# A nanobody against a STAS domain: reading the interface one substitution at a time

The target is a STAS domain-containing protein from Rhizobiaceae, and the binder is a nanobody. Residues are numbered sequentially along each chain.

Target sequence: MSSTLPGDAPLTLPTTLTIKTIVSIQELILDFLNKNPAAVLDIDEAAQVDLSFVQLVMAARKQAEARDGRVLLARPASGDLYDVLKRGGFLEGMTPDAAHFWLHQEKN

Starting nanobody: EVQLVESGGGLVQAGGSLRLSCVASGILVRGAFLAWYRQPPGNERDWVATIVGGSTYYADSVKGRFTVSRDNAKNTLYLQMNSLEPEDTATYYCWDGINDIWGQGTLVTVSS

Here is the predicted structure of the unmutated complex.
Amino acid sequence: MSSTLPGDAPLTLPTTLTIKTIVSIQELILDFLNKNPAAVLDIDEAAQVDLSFVQLVMAARKQAEARDGRVLLARPASGDLYDVLKRGGFLEGMTPDAAHFWLHQEKN
Amino acid sequence: EVQLVESGGGLVQAGGSLRLSCVASGILVRGAFLAWYRQPPGNERDWVATIVGGSTYYADSVKGRFTVSRDNAKNTLYLQMNSLEPEDTATYYCWDGINDIWGQGTLVTVSS
Repeated sequence: MSSTLPGDAPLTLPTTLTIKTIVSIQELILDFLNKNPAAVLDIDEAAQVDLSFVQLVMAARKQAEARDGRVLLARPASGDLYDVLKRGGFLEGMTPDAAHFWLHQEKN
Repeated sequence: EVQLVESGGGLVQAGGSLRLSCVASGILVRGAFLAWYRQPPGNERDWVATIVGGSTYYADSVKGRFTVSRDNAKNTLYLQMNSLEPEDTATYYCWDGINDIWGQGTLVTVSS
């Protein structure tokens, strides 16, 4: 038996994170958060991503925070995820907290 | 107060190896969410590798060549870098993903 419980729990997501798969991805993330209040999501650099996934992550993050948990990313947004954030206008006017969450940029 | 101190950087020939250390204080590396980043000269900081829980994740550019590990007794995170290329030249930083704390960095220069 460990004398110290593990920290944040990692979850490796499937590589298709779009409207086509969003219902199953939502179930996967919410199920994981029910068991692990502090979660670290890993999104592969080559993952297919659209706006529905970005919205899902934002909602999941808010839900976790309301329960004194958290959602973090194992790596900064890249590839399709970064492109969706850019084209969706999320990078423009991004708060320091959001920049840290999505891009692992240092807070000002 | 969380503090991270990197060391082990230096000059190495292409094809060589180097091991970086990140000594932590104020947190335990066991079970922590820790990462290595690098900043090539004149460029933005790039993610290299993450260790969290029992899992490790690597940028595609270093996969198979770099290995992250930790020594809980010494409270130290390691980055073993093999088959080094000139493109690996950068200042390497360790990062605590929970507390958003960066170390001061250690410079790695890979000569051709």

Every structure and every verdict on binding below is computed, a prediction drawn from a modelled interface and not a measurement.

## Position 33 and the target's strands

Would the F33Y/Y57T/D100I mutant bind better or worse than the starting design, our first working design? In the binder, Phe33 packs on the target's Val40, Leu72 and Ala74. Tyr57 covers Pro10, Asp42 and Ala74 and hydrogen-bonds to Thr12, while Asp100 hydrogen-bonds to His100. The prediction is far worse, and the model finds no trustworthy placement for the mutant. One likely factor is that isoleucine cannot replace the aspartate's charge or hydrogen bonding, though the three substitutions can't be separated.

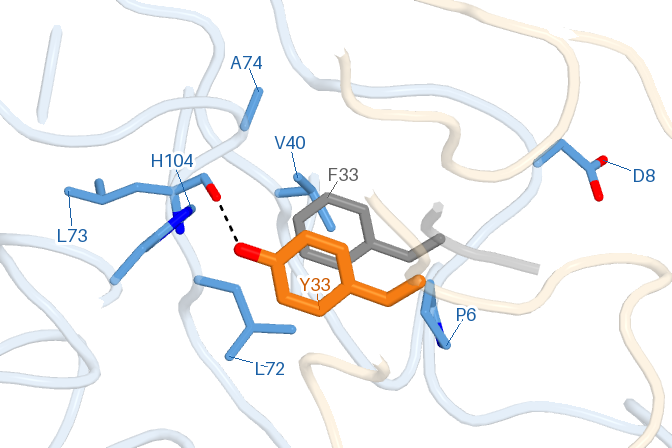
Close-up of F33Y near target residues Val40, Leu72 and Ala74, with the old side chain in gray, the new one in orange and the target in blue. Only one of the repeated predictions is pictured each time, with dashes for its possible hydrogen bonds; only those that persist from model to model count as bonds in the text.

## Position 52 and the proline loop

Does G31H/V52N/Y58E improve the fit to the target? Binder Val52 packs on the target's Val40, Tyr58 only grazes Arg75, and Gly31 has no steady contact. No: predicted binding worsens greatly, again without a reliable pose. Polar asparagine probably suits Val40 less well than valine does, but the other two changes may share the blame.

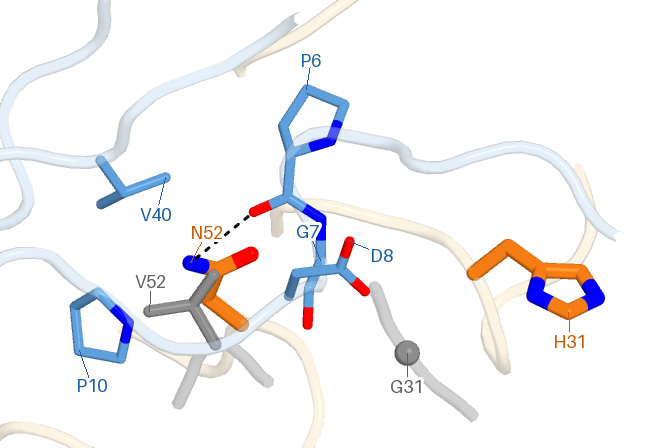
Close-up of V52N and G31H near target residues Gly7, Pro10 and Val40.

Where does V52T alone stand relative to the working design, in which Val52 packs on the target's Val40? Far behind, by prediction. Thr52 still packs on Val40, so the contacts alone don't account for the drop. Threonine is close to valine in size but brings a hydroxyl, and that polarity is the likeliest problem beside a nonpolar neighbor.

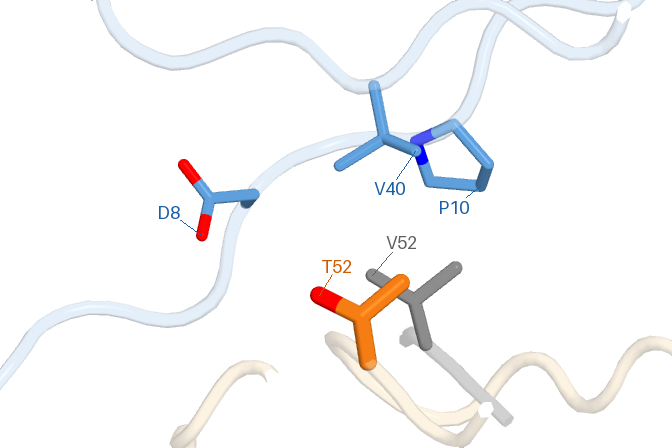
Close-up of V52T near target residues Asp8, Pro10 and Val40.

## CDR3 beside His100

Is F33L/S55T/D100E a gain, a loss or neutral? Phe33 packs on the target's Val40, Leu72 and Ala74, Ser55 on Pro10, and Asp100 packs on and hydrogen-bonds to His100. It is a predicted gain, so Leu33, Thr55 and Glu100 enter the working design. Leu33 gives up Ala74 and Thr55 stays on Pro10. Glu100 keeps His100 and adds a salt bridge with Lys107, a plausible benefit of the longer acid, though no single substitution can claim the credit.

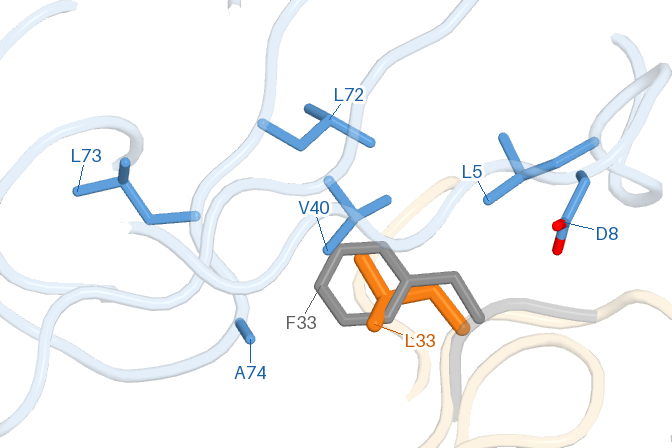
Close-up of F33L near target residues Val40, Leu72 and Ala74.

How does Y58A/W95L/I98L compare with the working design in affinity? Trp95 packs on the target's His100 and His104, Ile98 on Ser3, Thr4 and Leu5, and Tyr58 only brushes Arg75. The mutant is predicted to fall far short, and its pose is too uncertain to read. Leucine lacks tryptophan's broad aromatic surface, which may matter beside two histidines.

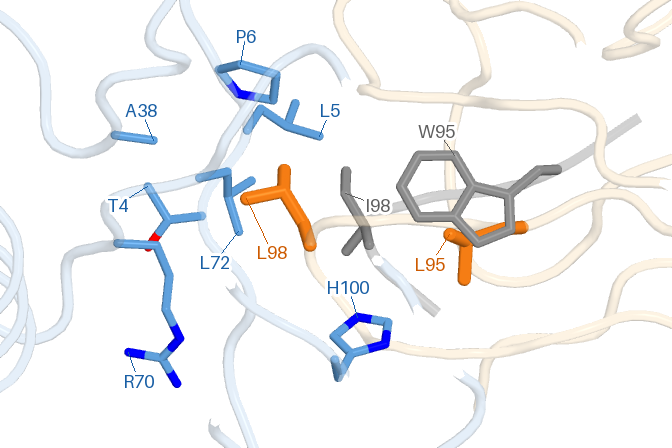
Close-up of I98L and W95L near target residues Thr4, Leu5, Arg70 and His100.

Would V52T/G53S/E100D bind better or worse? Val52 now packs on the target's Pro10 and Val40, Gly53 has no steady contact, and Glu100 engages both His100 and Lys107. Far worse, the model predicts, with no dependable pose. Thr52 also did badly alone in the starting design, so its polarity may contribute here; the parts played by Ser53 and Asp100 remain open.

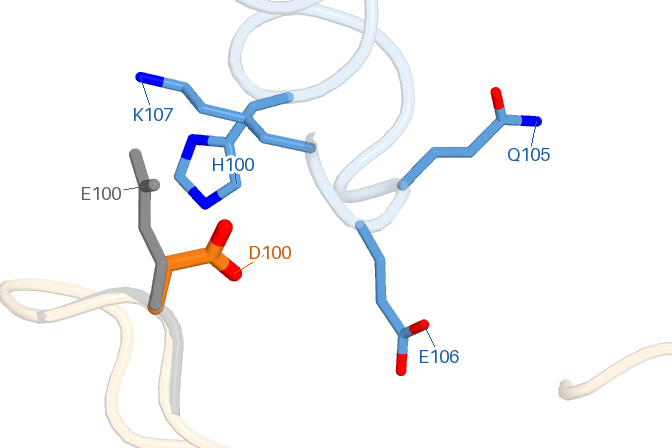
Close-up of E100D, laid onto the earlier design's pose, near target residues His100, Glu106 and Lys107.

## CDR2 over Pro10 and Asp42

Does R30D/Y57V/E100D improve complementarity? Arg30 grazes the target's Thr4. Tyr57 packs on Pro10, Thr12, Asp42 and Ala74 and hydrogen-bonds to Thr12, while Glu100 holds His100 and Lys107. No, predicted binding worsens greatly. The pose shifts, Val57 merely skims Asp42, Ala74 and Arg75, and Asp100 keeps His100 but loses Lys107. Asp30 makes no steady contact. Smaller side chains at 57 and 100 probably give up useful reach.

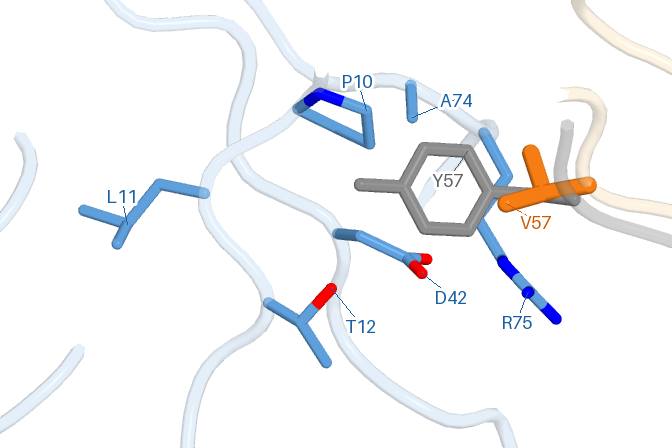
Close-up of Y57V near target residues Pro10, Thr12, Asp42 and Ala74.

Where does G31L/T55M/I98L stand? Gly31 makes a backbone-to-backbone hydrogen bond with the target's Leu5, Thr55 packs on Pro10, and Ile98 touches Ser3, Thr4 and Leu5. Behind the working design, by a plain predicted margin. All those contacts survive, and Leu31 even adds Thr4. Elsewhere, though, Tyr57 loses Pro10 and trades its hydrogen bond with Thr12 for one with Asp42, and Tyr37 leaves Pro76. These side effects may matter, but the contacts give no clear explanation.

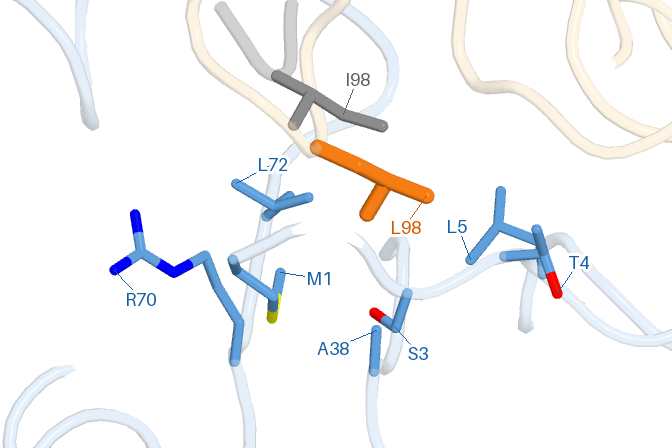
Close-up of I98L near target residues Ser3, Thr4, Leu5 and Arg70.

Gain, loss or neutral for T55N/Y57F/N99E? Thr55 packs on the target's Pro10, Asn99 grazes Ser3, and Tyr57 has its packing plus the hydrogen bond to Thr12. A large predicted loss. Asn55 stays on Pro10 and Glu99 gains a hydrogen bond to Ser3, but Phe57 loses Thr12 altogether, and Leu33 no longer packs on Val40. Phenylalanine has no hydroxyl, which may be part of the cost.

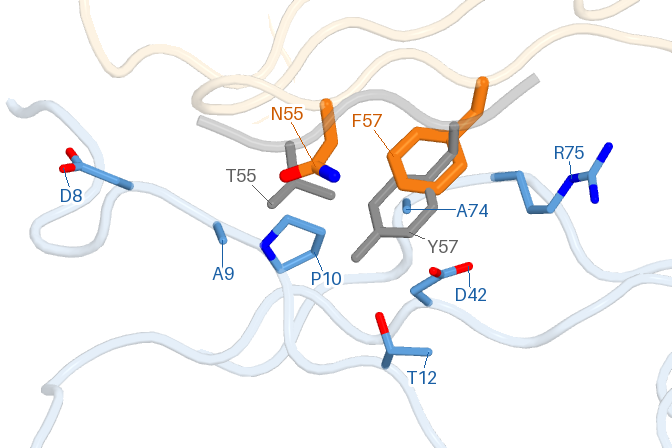
Close-up of Y57F and T55N near target residues Pro10, Thr12, Asp42 and Ala74.

## CDR1 against Val40 and Leu72

How does L33V compare with the working design, where Leu33 packs on the target's Val40 and Leu72? It is predicted to outperform it, and Val33 joins Thr55 and Glu100 in the working design. Val33 keeps both contacts while the pose shifts. Gly31's backbone now hydrogen-bonds with Gly7's, and Tyr37 packs on and hydrogen-bonds to His100 in place of its contacts with Pro76 and His104. Arg45 loses a salt bridge with Glu106. A smaller nonpolar side chain may let the nanobody settle better.

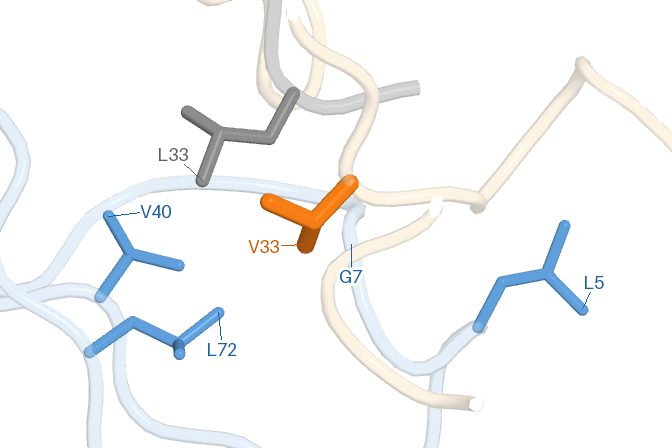
Close-up of L33V near target residues Leu5, Gly7, Val40 and Leu72.

Would G31F/V33M/T55S bind better or worse? Gly31 has its backbone bond with the target's Gly7, Val33 packs on Val40 and Leu72, and Thr55 on Pro10. Far worse, by prediction. Phe31 packs on Thr4 and its backbone bonds with Leu5 instead, Met33 adds Ala74, and Ser55 hardly reaches Pro10. Tyr37 also leaves His100 for His104. The bulkier residues in CDR1 may disturb the preferred pose, though the trio cannot be untangled.

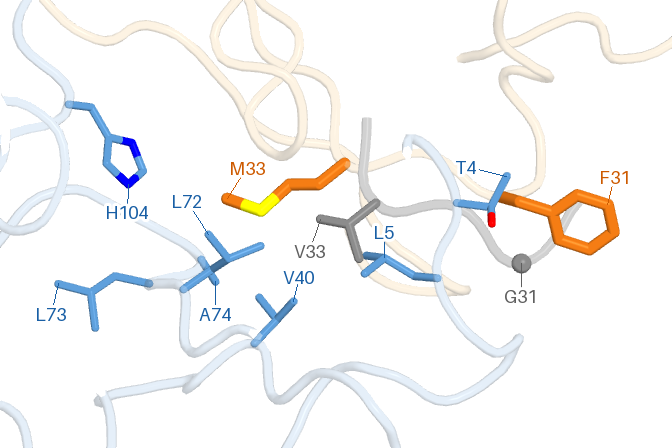
Close-up of V33M and G31F near target residues Thr4, Leu5, Val40 and Leu72.

## CDR3 between Arg70 and His100

Does I98Y improve the fit? In the shifted pose, Ile98 contributes a hydrogen bond from its backbone to the target's Arg70. No, predicted binding is about unchanged, and Ile98 stays. Tyr98 keeps that bond, packs on Pro6, Pro37 and Arg70, and hydrogen-bonds to the backbone of Asp68. Why so many added contacts bring no predicted benefit is not clear from the model.

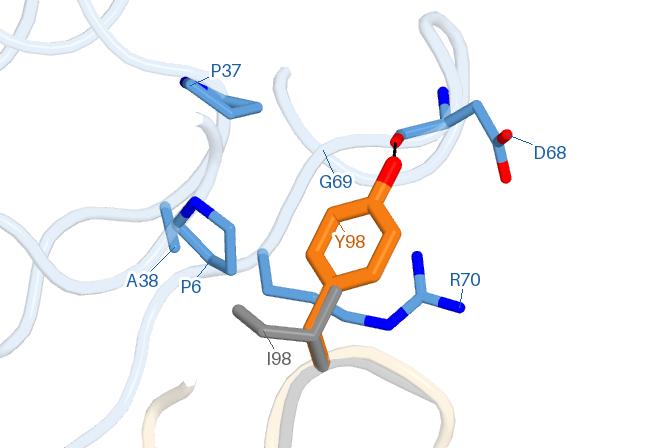
Close-up of I98Y near target residues Pro6, Pro37, Asp68 and Arg70.

Where does V52Y/G54R/E100K stand? Val52 packs on the target's Gly7, Ala9, Pro10 and Val40, Gly54 grazes Asp8, and Glu100 now forms a salt bridge with Arg70. Far behind, in the model's estimate. Tyr52 gains Asp8 and a hydrogen bond to Gly7's backbone, while Arg54 still only grazes Asp8. Lys100 finds the target's Asp97 but sits near Arg61 and Arg70, where like charges should repel. That is a likely cost, if not the only one.

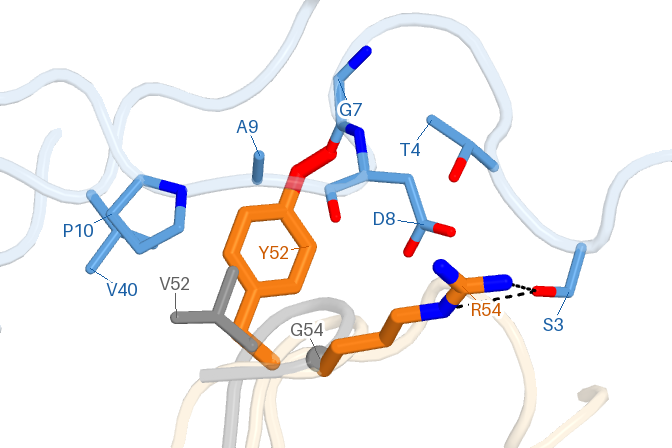
Close-up of V52Y and G54R near target residues Gly7, Asp8, Pro10 and Val40.

Is W95D a gain, a loss or neutral? Trp95 packs on the target's His100. A large predicted loss, with no confident placement to inspect. This single substitution swaps a broad aromatic surface for a small, charged side chain, which probably cannot cover the histidine in the same way.

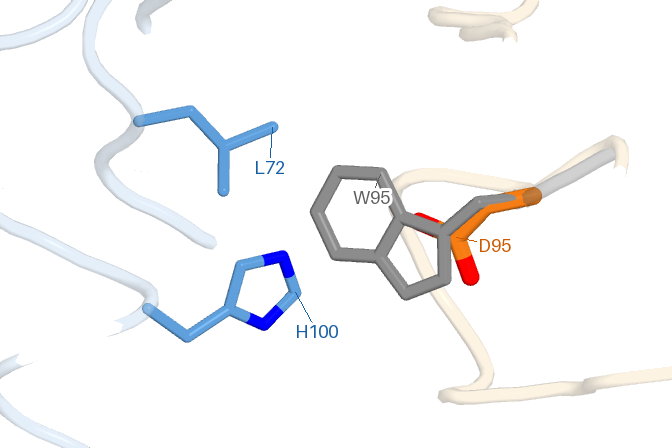
Close-up of W95D, laid onto the earlier design's pose, near target residues Leu72 and His100.

## CDR1 and CDR2 around Gly7 and Asp42

How does G31F/V33P/V52H compare in affinity? Gly31 bonds through its backbone to the target's Gly7, Val33 packs on Val40 and Leu72, and Val52 on Gly7, Ala9, Pro10 and Val40. It is predicted to fall far short. Pro33 keeps its contacts and His52 hydrogen-bonds to Gly7's backbone, but the backbone bonds from Gly31 and Gly53 to Gly7, and from Trp47 to His104, disappear. Losing them may outweigh the new bond.

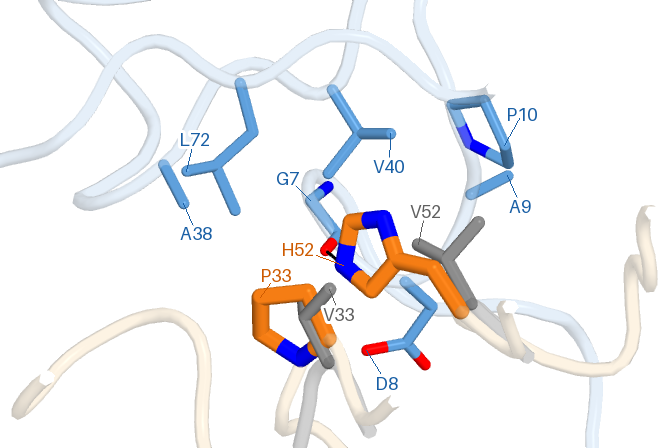
Close-up of V52H and V33P near target residues Gly7, Pro10, Val40 and Leu72.

Would Y57R bind better or worse? Tyr57 packs on the target's Pro10, Asp42, Ala74 and Arg75 and hydrogen-bonds to Asp42. Far worse, according to the prediction. Arg57 gains a salt bridge with Asp42 and a hydrogen bond to Thr12, but loses Pro10, Ala74 and Arg75. The pose shifts and Tyr37 leaves His100. Charge pairing apparently doesn't make up for the tyrosine's mixed aromatic and polar contacts.

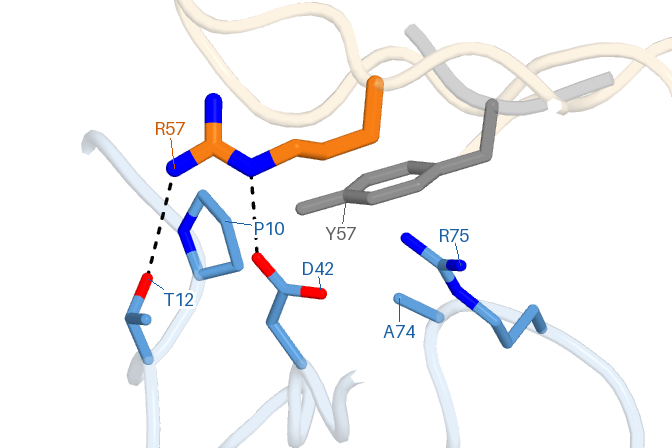
Close-up of Y57R near target residues Pro10, Thr12, Asp42 and Ala74.

## What this target wants from a binder

The best design overall is the one carrying F33V/S55T/D100E, predicted to bind far better than the start.

Final nanobody: EVQLVESGGGLVQAGGSLRLSCVASGILVRGAVLAWYRQPPGNERDWVATIVGGTTYYADSVKGRFTVSRDNAKNTLYLQMNSLEPEDTATYYCWDGINEIWGQGTLVTVSS

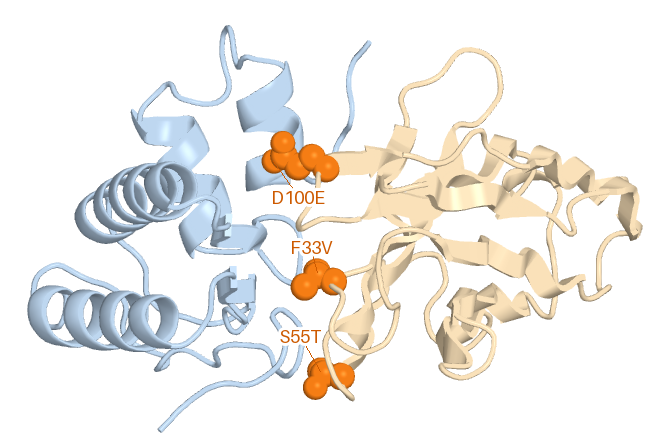
The whole final complex, with the target in pale blue, the nanobody in pale orange and the side chains that differ from the start as orange spheres.

The predictions favor a compact, nonpolar residue at 33, against the target's Val40 and Leu72: valine beats leucine in a direct comparison. Position 52 calls for valine. Threonine alone is costly there, and asparagine, tyrosine and histidine appear only in losing combinations. Position 57 favors tyrosine, which offers both an aromatic face and a hydroxyl; arginine alone fails, despite its salt bridge.

In CDR3, keep tryptophan at 95 to cover His100, and glutamate at 100, where the target offers Lys107 and Arg70. A lysine there risks repulsion, though it was tried only in company. Position 98 looks more tolerant, since tyrosine matches isoleucine.

Two lessons are more tentative. Glycine at 31 leaves room for a backbone bond with the target, and every larger residue tried there came in a losing group. Threonine at 55 sits well on Pro10, but its own contribution was never isolated. Above all, avoid judging a substitution by its new contacts alone: several mutants gain hydrogen bonds or salt bridges and are still predicted to bind worse.